# Edits to a minibinder against a Cro/CI family transcriptional regulator

The target is a Cro/CI family transcriptional regulator from Pseudomonadota, possibly a single domain of it: MNTEKPLDRAARIVGTQAELARRIGVSKGALNQWKDDGRRIPAEYCPAIERETRAAGEAVTCEEMRPDVAWDVLRMQAAPDERAESATADAQE

The starting design, our first baseline, is a 90-residue minibinder: SFSIKELEILVDPFAAKMALRRMMKDEFKANPEVGKQYSEYFKRNLRRYFKREGLNVKALDELLKIEEKMSADEFVEYLESMLEEAEEGQ

Predicted starting complex, target first:
């Protein structure tokens, strides 16, 4: 894992922190608060951040941002069971 | 009857699911079967995760019945309130 924090990397990929905030629908102030010691990126914004960074050329994944969250539960593209193959994958692609 | 650990496990996936459905609102509206399949897949995976981790599957099944009776926003707030109460009781 590189040493750059995922939220800082996401801001760099989309251009600026203000631009990231604008793309995911939060104030810049709220995004700054997520950087405070002991704070975490809210899980509800992780899919949007992944989507916007992927669209900008380099994905910052939900698993990077919040490894403590059971993202497997949300991803429909688990290789052995691929029914409804477009639903969750399309949230990012 | 959920532990703090169980509540922490539940809050984030449900909040993220709510956000994902909003991001894909037009797709789900155009293809309601996809939205139904996603909900069924999510519940199946969550139950499998609880079983794998030795967590309270019976309580989860009851919670999912309550979830069906609330809006997504109301349900996430319900979970967050339970977690906050559990943390305050420490």
């Amino acid at each position: 894992m590189n040493t750059e924090k995922p939220l800082d990397r996401a801001a760099r990929i989309v251009g600026t922190q203000a631009e990231l905030a604008r793309r995911i629908g939060v104030s810049k102030g709220a995004l700054n608060q997520w950087k405070d010691d002991g704070r975490r990126i809210p899980a509800e914004y992780c899919p949007a951040i992944e989507r916007e960074t992927r669209a900008a050329g380099e994905a910052v994944t939900c698993e990077e941002m919040r490894p403590d969250v059971a993202w497997d539960v949300l991803r429909m593209q688990a290789a052995p069971d691929e029914r409804a193959e477009s639903a969750t994958a399309d949230a990012q692609e | 009857s959920f532990s703090i650990k169980e509540l922490e496990i539940l809050v984030d996936p449900f909040a993220a699911k709510m956000a994902l459905r909003r991001m894909m609102k037009d797709e789900f509206k155009a293809n309601p079967e996809v939205g139904k399949q996603y909900s069924e897949y999510f519940k199946r995976n969550l139950r499998r995760y609880f079983k794998r981790e030795g967590l309270n599957v019976k309580a989860l099944d009851e919670l999912l019945k309550i979830e069906e009776k609330m809006s997504a926003d109301e349900f996430v707030e319900y979970l967050e309130s339970m977690l906050e109460e559990a943390e305050e009781g420490q």

All structures and binding outcomes here come from computation, and none has been measured.

The binder meets the site with two helices. On helix 1, Ala19, Leu20 and Met23 lie along a target helix bearing Glu44, Pro47, Ala48 and Arg51. Binder Asp12 forms a salt bridge with target Arg66, while Pro13 and Ala16 rest on target Val69 and Trp71, respectively. Helix 2 lays Tyr38, Tyr41, Phe42, Asn45, Leu46 and Tyr49 across a largely hydrophobic stretch of the target, made of Ala70, Val73, Leu74 and Met76.

## 1. A16R

For A16R, the predicted result is a large loss in binding relative to the baseline. Ala16, on helix 1, sets its methyl group against target Trp71, and with arginine there the binder cannot be placed reliably. A long, charged side chain probably has no room against that ring.

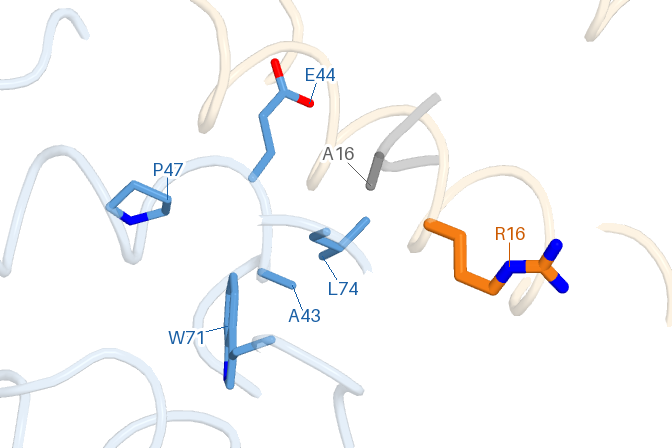
A16R near target Glu44, Pro47, Trp71 and Leu74, with the old side chain gray, the new one orange and target residues blue. Dashes in these pictures mark polar contacts in a single prediction; the text counts only contacts that most of the models share.

## 2. M24N+F42W

Should M24N+F42W be made, recognition of the target is expected to deteriorate sharply. Binder Met24 has no persistent partner, whereas Phe42 sits against target Val73 and Leu74. The candidate has no well-defined binding mode. I suspect the larger indole crowds that patch, though the two edits cannot be separated.

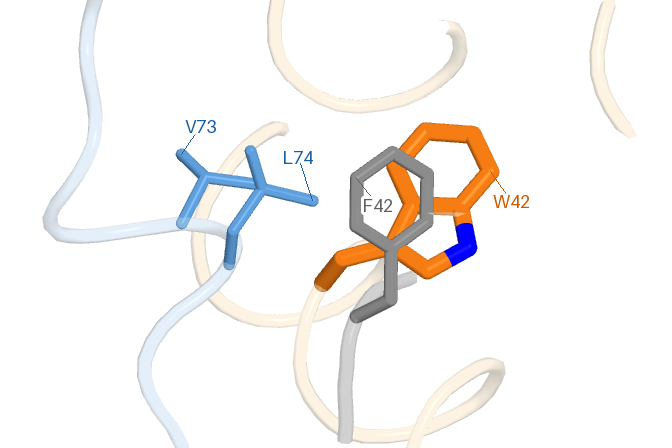
F42W, overlaid on the baseline pose, beside target Val73 and Leu74.

## 3. F42I+R44W

The binder is changed by F42I+R44W, and what follows is a severe impairment of modelled binding. Both positions are on helix 2, but only Phe42 consistently touches the target, and no dependable complex emerges afterwards. The shorter, branched isoleucine may fail to cover target Val73 and Leu74, although the new tryptophan could share the blame.

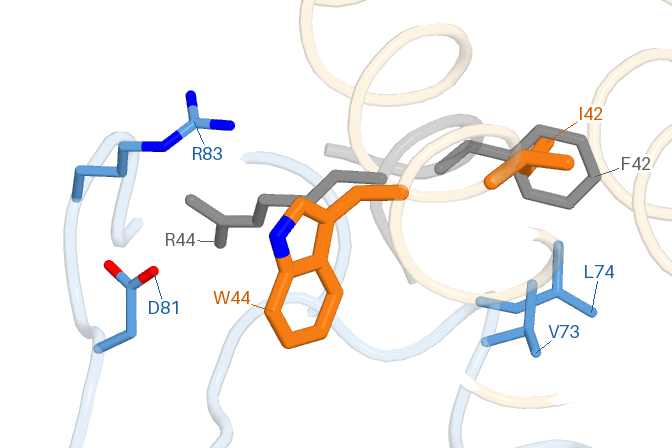
F42I+R44W, overlaid on the baseline pose, with target Val73, Leu74, Asp81 and Arg83.

## 4. F42D+L46V

With F42D+L46V, computed binding falls far below the baseline. Binder Phe42 and Leu46 both lean on target Val73, and where their replacements would sit is uncertain. Burying a carboxylate against hydrocarbon is costly, and valine has less reach than leucine, so either edit could plausibly do harm.

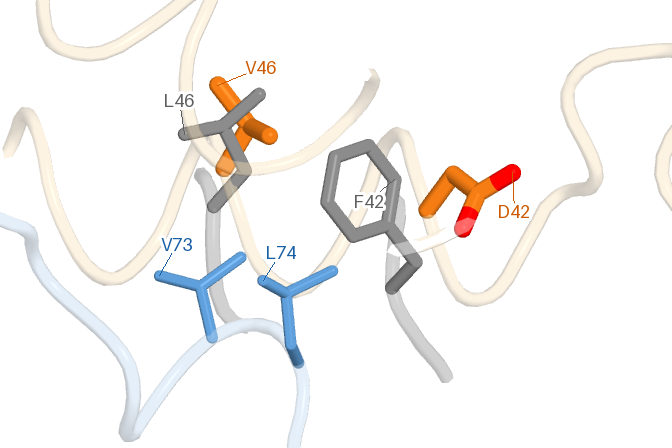
F42D+L46V, superimposed on the baseline pose, beside target Val73 and Leu74.

## 5. Y41W

If we make Y41W, predicted recognition deteriorates greatly. Tyr41, on helix 2, lies against target Met76, while the tryptophan candidate finds no convincing placement. Aromatic character alone is evidently insufficient here, and the fused rings may simply be too bulky.

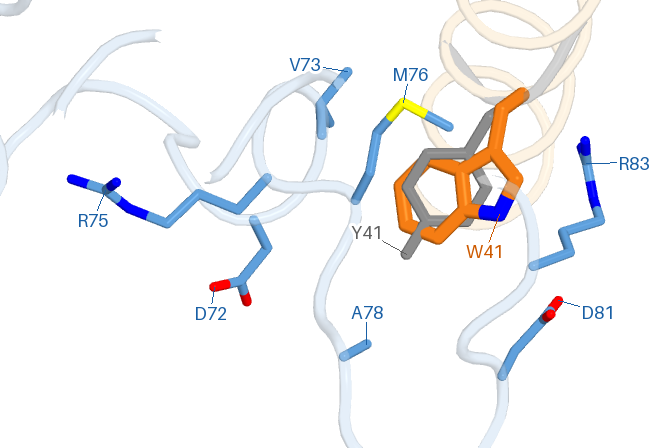
Y41W, superimposed on the baseline pose, near target Asp72, Val73, Arg75 and Met76.

## 6. A19S+N45G

Changing the binder by A19S+N45G impairs predicted binding. In the baseline, Ala19 touches target Glu44 and Asn45 touches target Val73; the new complex is too uncertain to read. Both replacements are poorer helix formers than the residues they displace, which might loosen the binding face, but I cannot assign the loss to either.

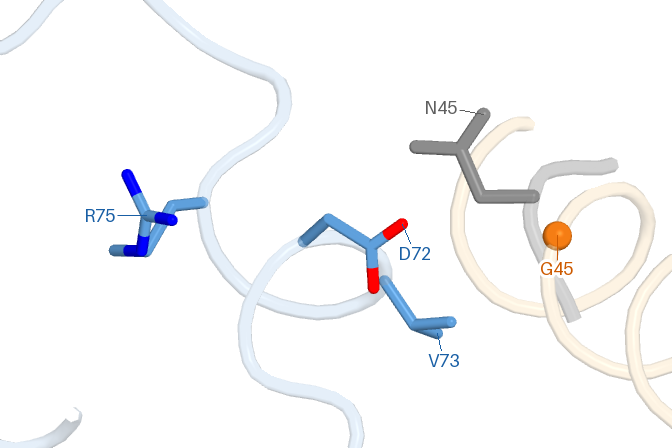
N45G beside target Asp72, Val73 and Arg75.

## 7. K17R+M23Y

For K17R+M23Y, the modelled result is a loss in binding. Binder Lys17 only grazes target Leu74, whereas Met23 spreads over target Pro47, Ala48 and Arg51. The candidate yields no trustworthy arrangement. A rigid ring may fit that helical surface less well than an aliphatic chain, though K17R could also contribute. The starting design remains the baseline.

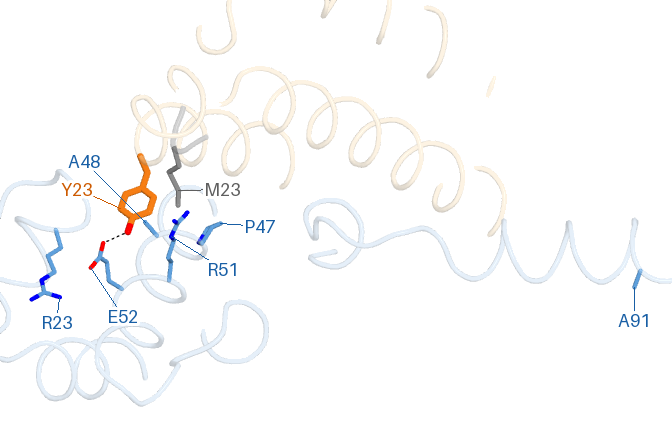
M23Y near target Pro47, Ala48, Arg51 and Glu52.

## 8. L20I

Should L20I be made, recognition is predicted to improve greatly. Leu20, on helix 1, contacts target Pro47; isoleucine keeps that contact and also reaches target Leu74. The two side chains match in size, so shape is the likely explanation: branching nearer the backbone seems to let this residue bridge both segments of the site. This candidate becomes the baseline.

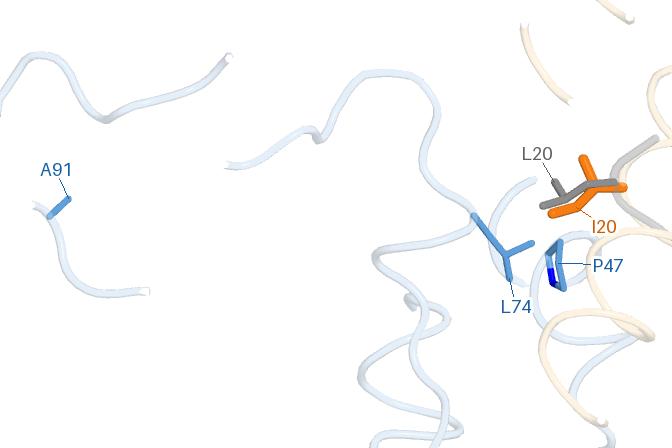
L20I with target Pro47, Leu74 and Ala91.

## 9. M18R+V34L

The binder is changed by M18R+V34L, and computed binding is enhanced. Met18, on helix 1, has no regular partner, but arginine there forms a salt bridge with target Glu44. Position 34, on helix 2, makes no lasting contact before or after. Charge pairing is the more obvious explanation, although neither edit is tested alone. Both are carried forward.

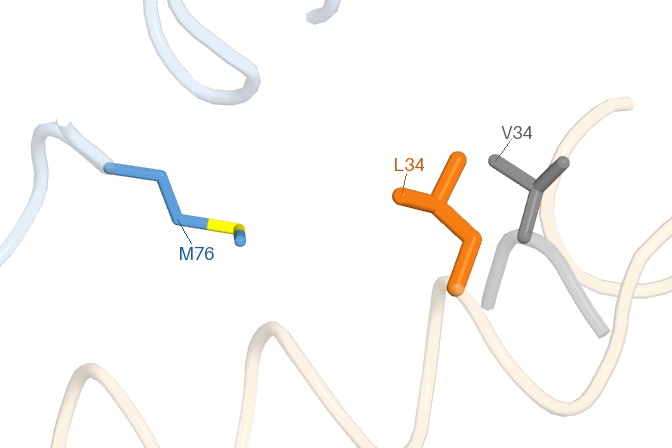
V34L with target Met76.

## 10. P13L+Y41M

With P13L+Y41M, the predicted result is a gain in binding over the baseline. Binder Pro13 rests on target Val69, whereas leucine reaches Val73 and Leu74. Binder Met41 keeps the contacts with target Arg75 and Met76 that tyrosine has in this baseline.

Elsewhere, binder Ala16 picks up target Leu74, Leu46 regains target Val73, and Asn45 hydrogen-bonds to that valine's backbone, while binder Met24 loses a contact with target Ala91. The pair seems to seat both helices more snugly on the hydrophobic patch, and both edits join the baseline.

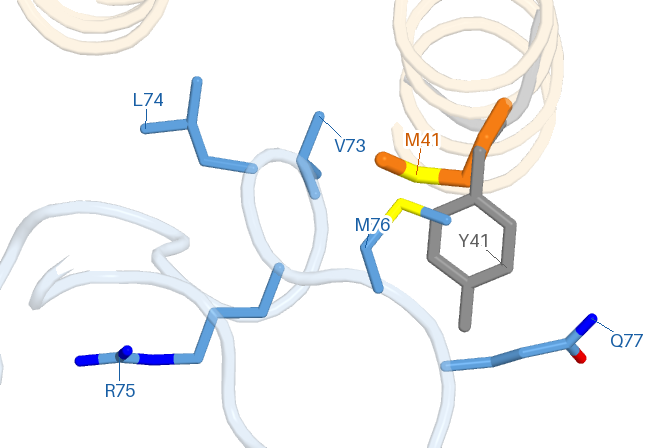
Y41M near target Val73, Leu74, Arg75 and Met76.

## 11. N45D

If we make N45D, modelled recognition continues essentially unaltered. Aspartate still lies against target Val73 but loses the backbone hydrogen bond, as expected when an amide donor is removed. Binder Leu13 also slips off that valine. Neither interaction appears indispensable, and the baseline keeps Asn45.

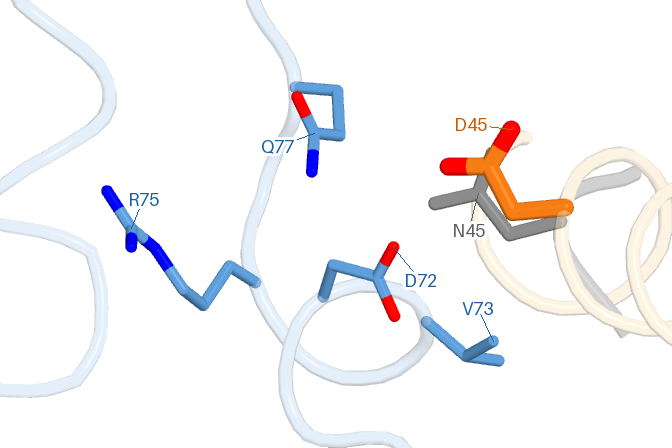
N45D beside target Asp72, Val73, Arg75 and Gln77.

## 12. S39D

Changing the binder by S39D has no net effect on predicted binding. Neither serine nor aspartate at this helix 2 position engages the target, so the added charge presumably stays in solvent. The edit is not kept.

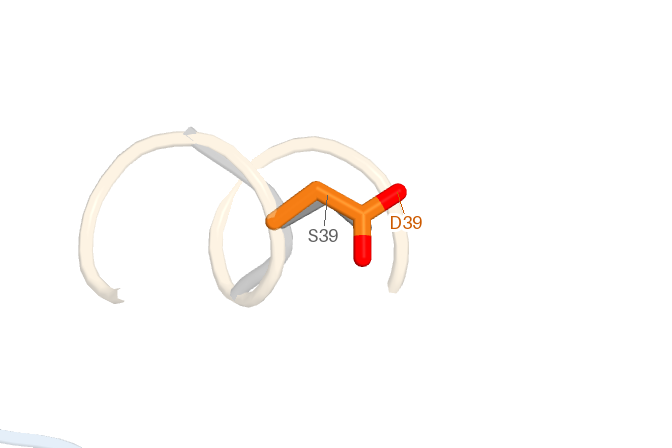
S39D, with no target residue near enough to be drawn.

## 13. A15K

For A15K, computed binding is on a par with the baseline. Ala15, on helix 1, just brushes target Glu44, while lysine lies along it and forms a salt bridge. That glutamate already pairs with binder Arg18, so another cation may add too little to offset the cost of ordering and desolvating it. Ala15 stays.

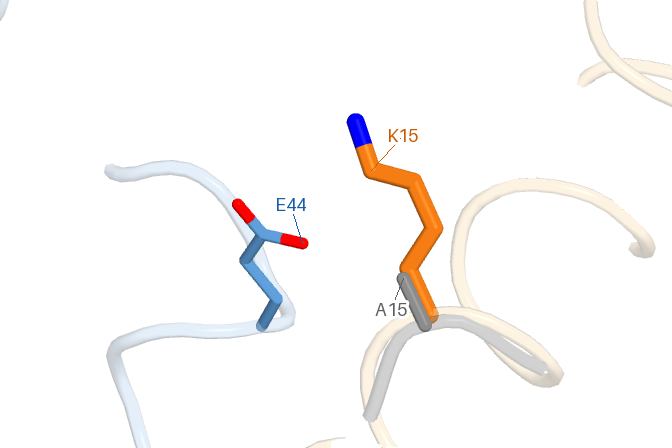
A15K beside target Glu44.

## 14. A15S+M23I

Should A15S+M23I be made, recognition is expected to stay much the same. Binder Ser15, like alanine, only skims target Glu44. Ile23 still covers target Pro47, Ala48 and Arg51, though the hydrogen bond from the Met23 backbone to Arg51 goes, as does the contact of binder Ala16 with target Leu74. Aliphatic coverage may be what matters at position 23. Neither edit is adopted.

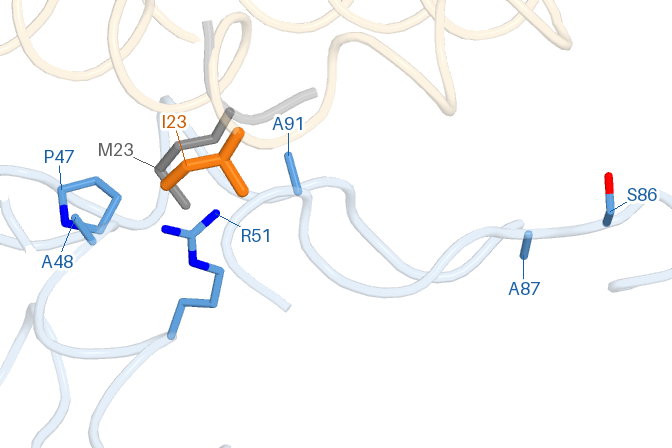
M23I near target Pro47, Ala48 and Arg51.

## 15. L13M+Q37G

The binder is changed by L13M+Q37G, with no net effect on modelled binding. Met13 retains leucine's contacts with target Val73 and Leu74 and adds Ala70, while binder position 37 stays out of the interface. Methionine looks like a workable substitute, although a small benefit could be masked by glycine weakening helix 2. The baseline stands.

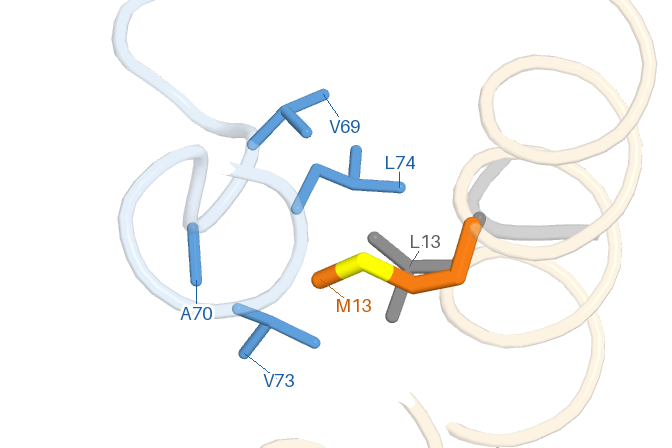
L13M with target Val69, Ala70, Val73 and Leu74.

## 16. M24H

With M24H, the prediction for binding is parity with the baseline. Met24, on helix 1, has no stable partner, and histidine makes only a glancing contact with Gln92 near the target's C terminus. So peripheral a touch probably contributes little, and Met24 is retained.

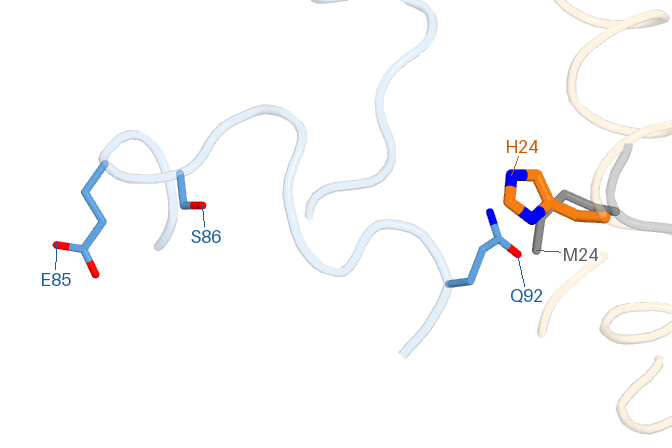
M24H with target Glu85, Ser86 and Gln92.

## 17. A19G

If we make A19G, predicted recognition is about unchanged. Removing the methyl group leaves binder position 19 scarcely in contact with target Glu44, but salt bridges appear from binder Arg22 to Glu44 and from binder Glu27 to target Arg51. These may compensate for lost packing and a more flexible helix. The edit is left out.

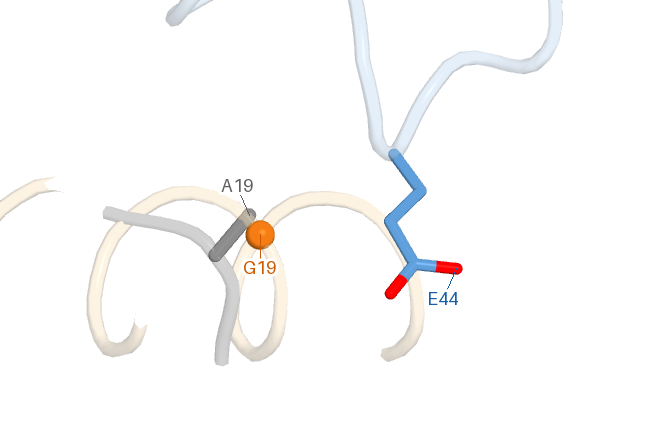
A19G beside target Glu44.

## The best design and what the target wants

The best design is candidate 10, which carries P13L+M18R+L20I+V34L+Y41M: SFSIKELEILVDLFAAKRAIRRMMKDEFKANPELGKQYSEMFKRNLRRYFKREGLNVKALDELLKIEEKMSADEFVEYLESMLEEAEEGQ

It is predicted to bind far better than the starting design, and its interface is modelled with confidence.

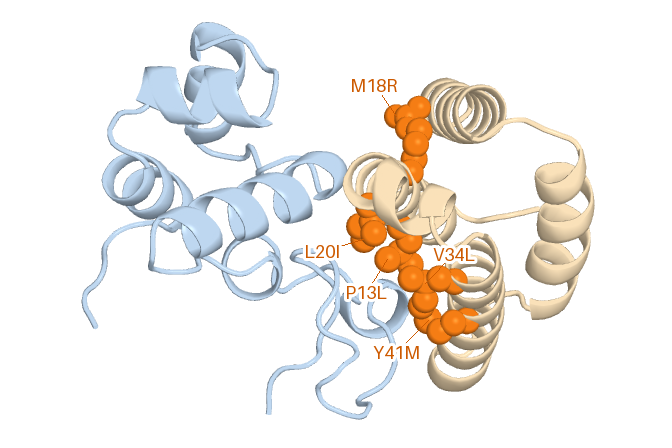
The final complex, with the target pale blue, the binder pale orange and side chains that differ from the start as orange spheres.

The predictions favor closely fitted hydrophobic side chains around target Val73, Leu74 and Pro47. The clearest case is isoleucine at binder position 20, which spans Pro47 and Leu74 and in the final complex also touches target Thr88. Along the same helix, they favor a small residue at 16 against target Trp71, leucine or methionine at 13, and methionine or isoleucine at 23. On helix 2, they favor keeping Phe42 and Leu46 over the hydrophobic patch, with methionine at 41 beside target Arg75 and Met76. Apart from those at 16 and 20, these preferences rest largely on paired edits.

Among polar contacts, binder Arg18 opposite target Glu44 accompanies a predicted gain, while further salt bridges bring no net benefit and the Asn45 hydrogen bond appears dispensable. Binder Asp12, Tyr38 and Tyr49 also line the interface, but they are never varied, so their importance is unknown.

The predictions argue most directly against arginine at 16 and tryptophan at 41. With less certainty, they also discourage replacing Phe42, putting tyrosine at 23, and combining serine at 19 with glycine at 45.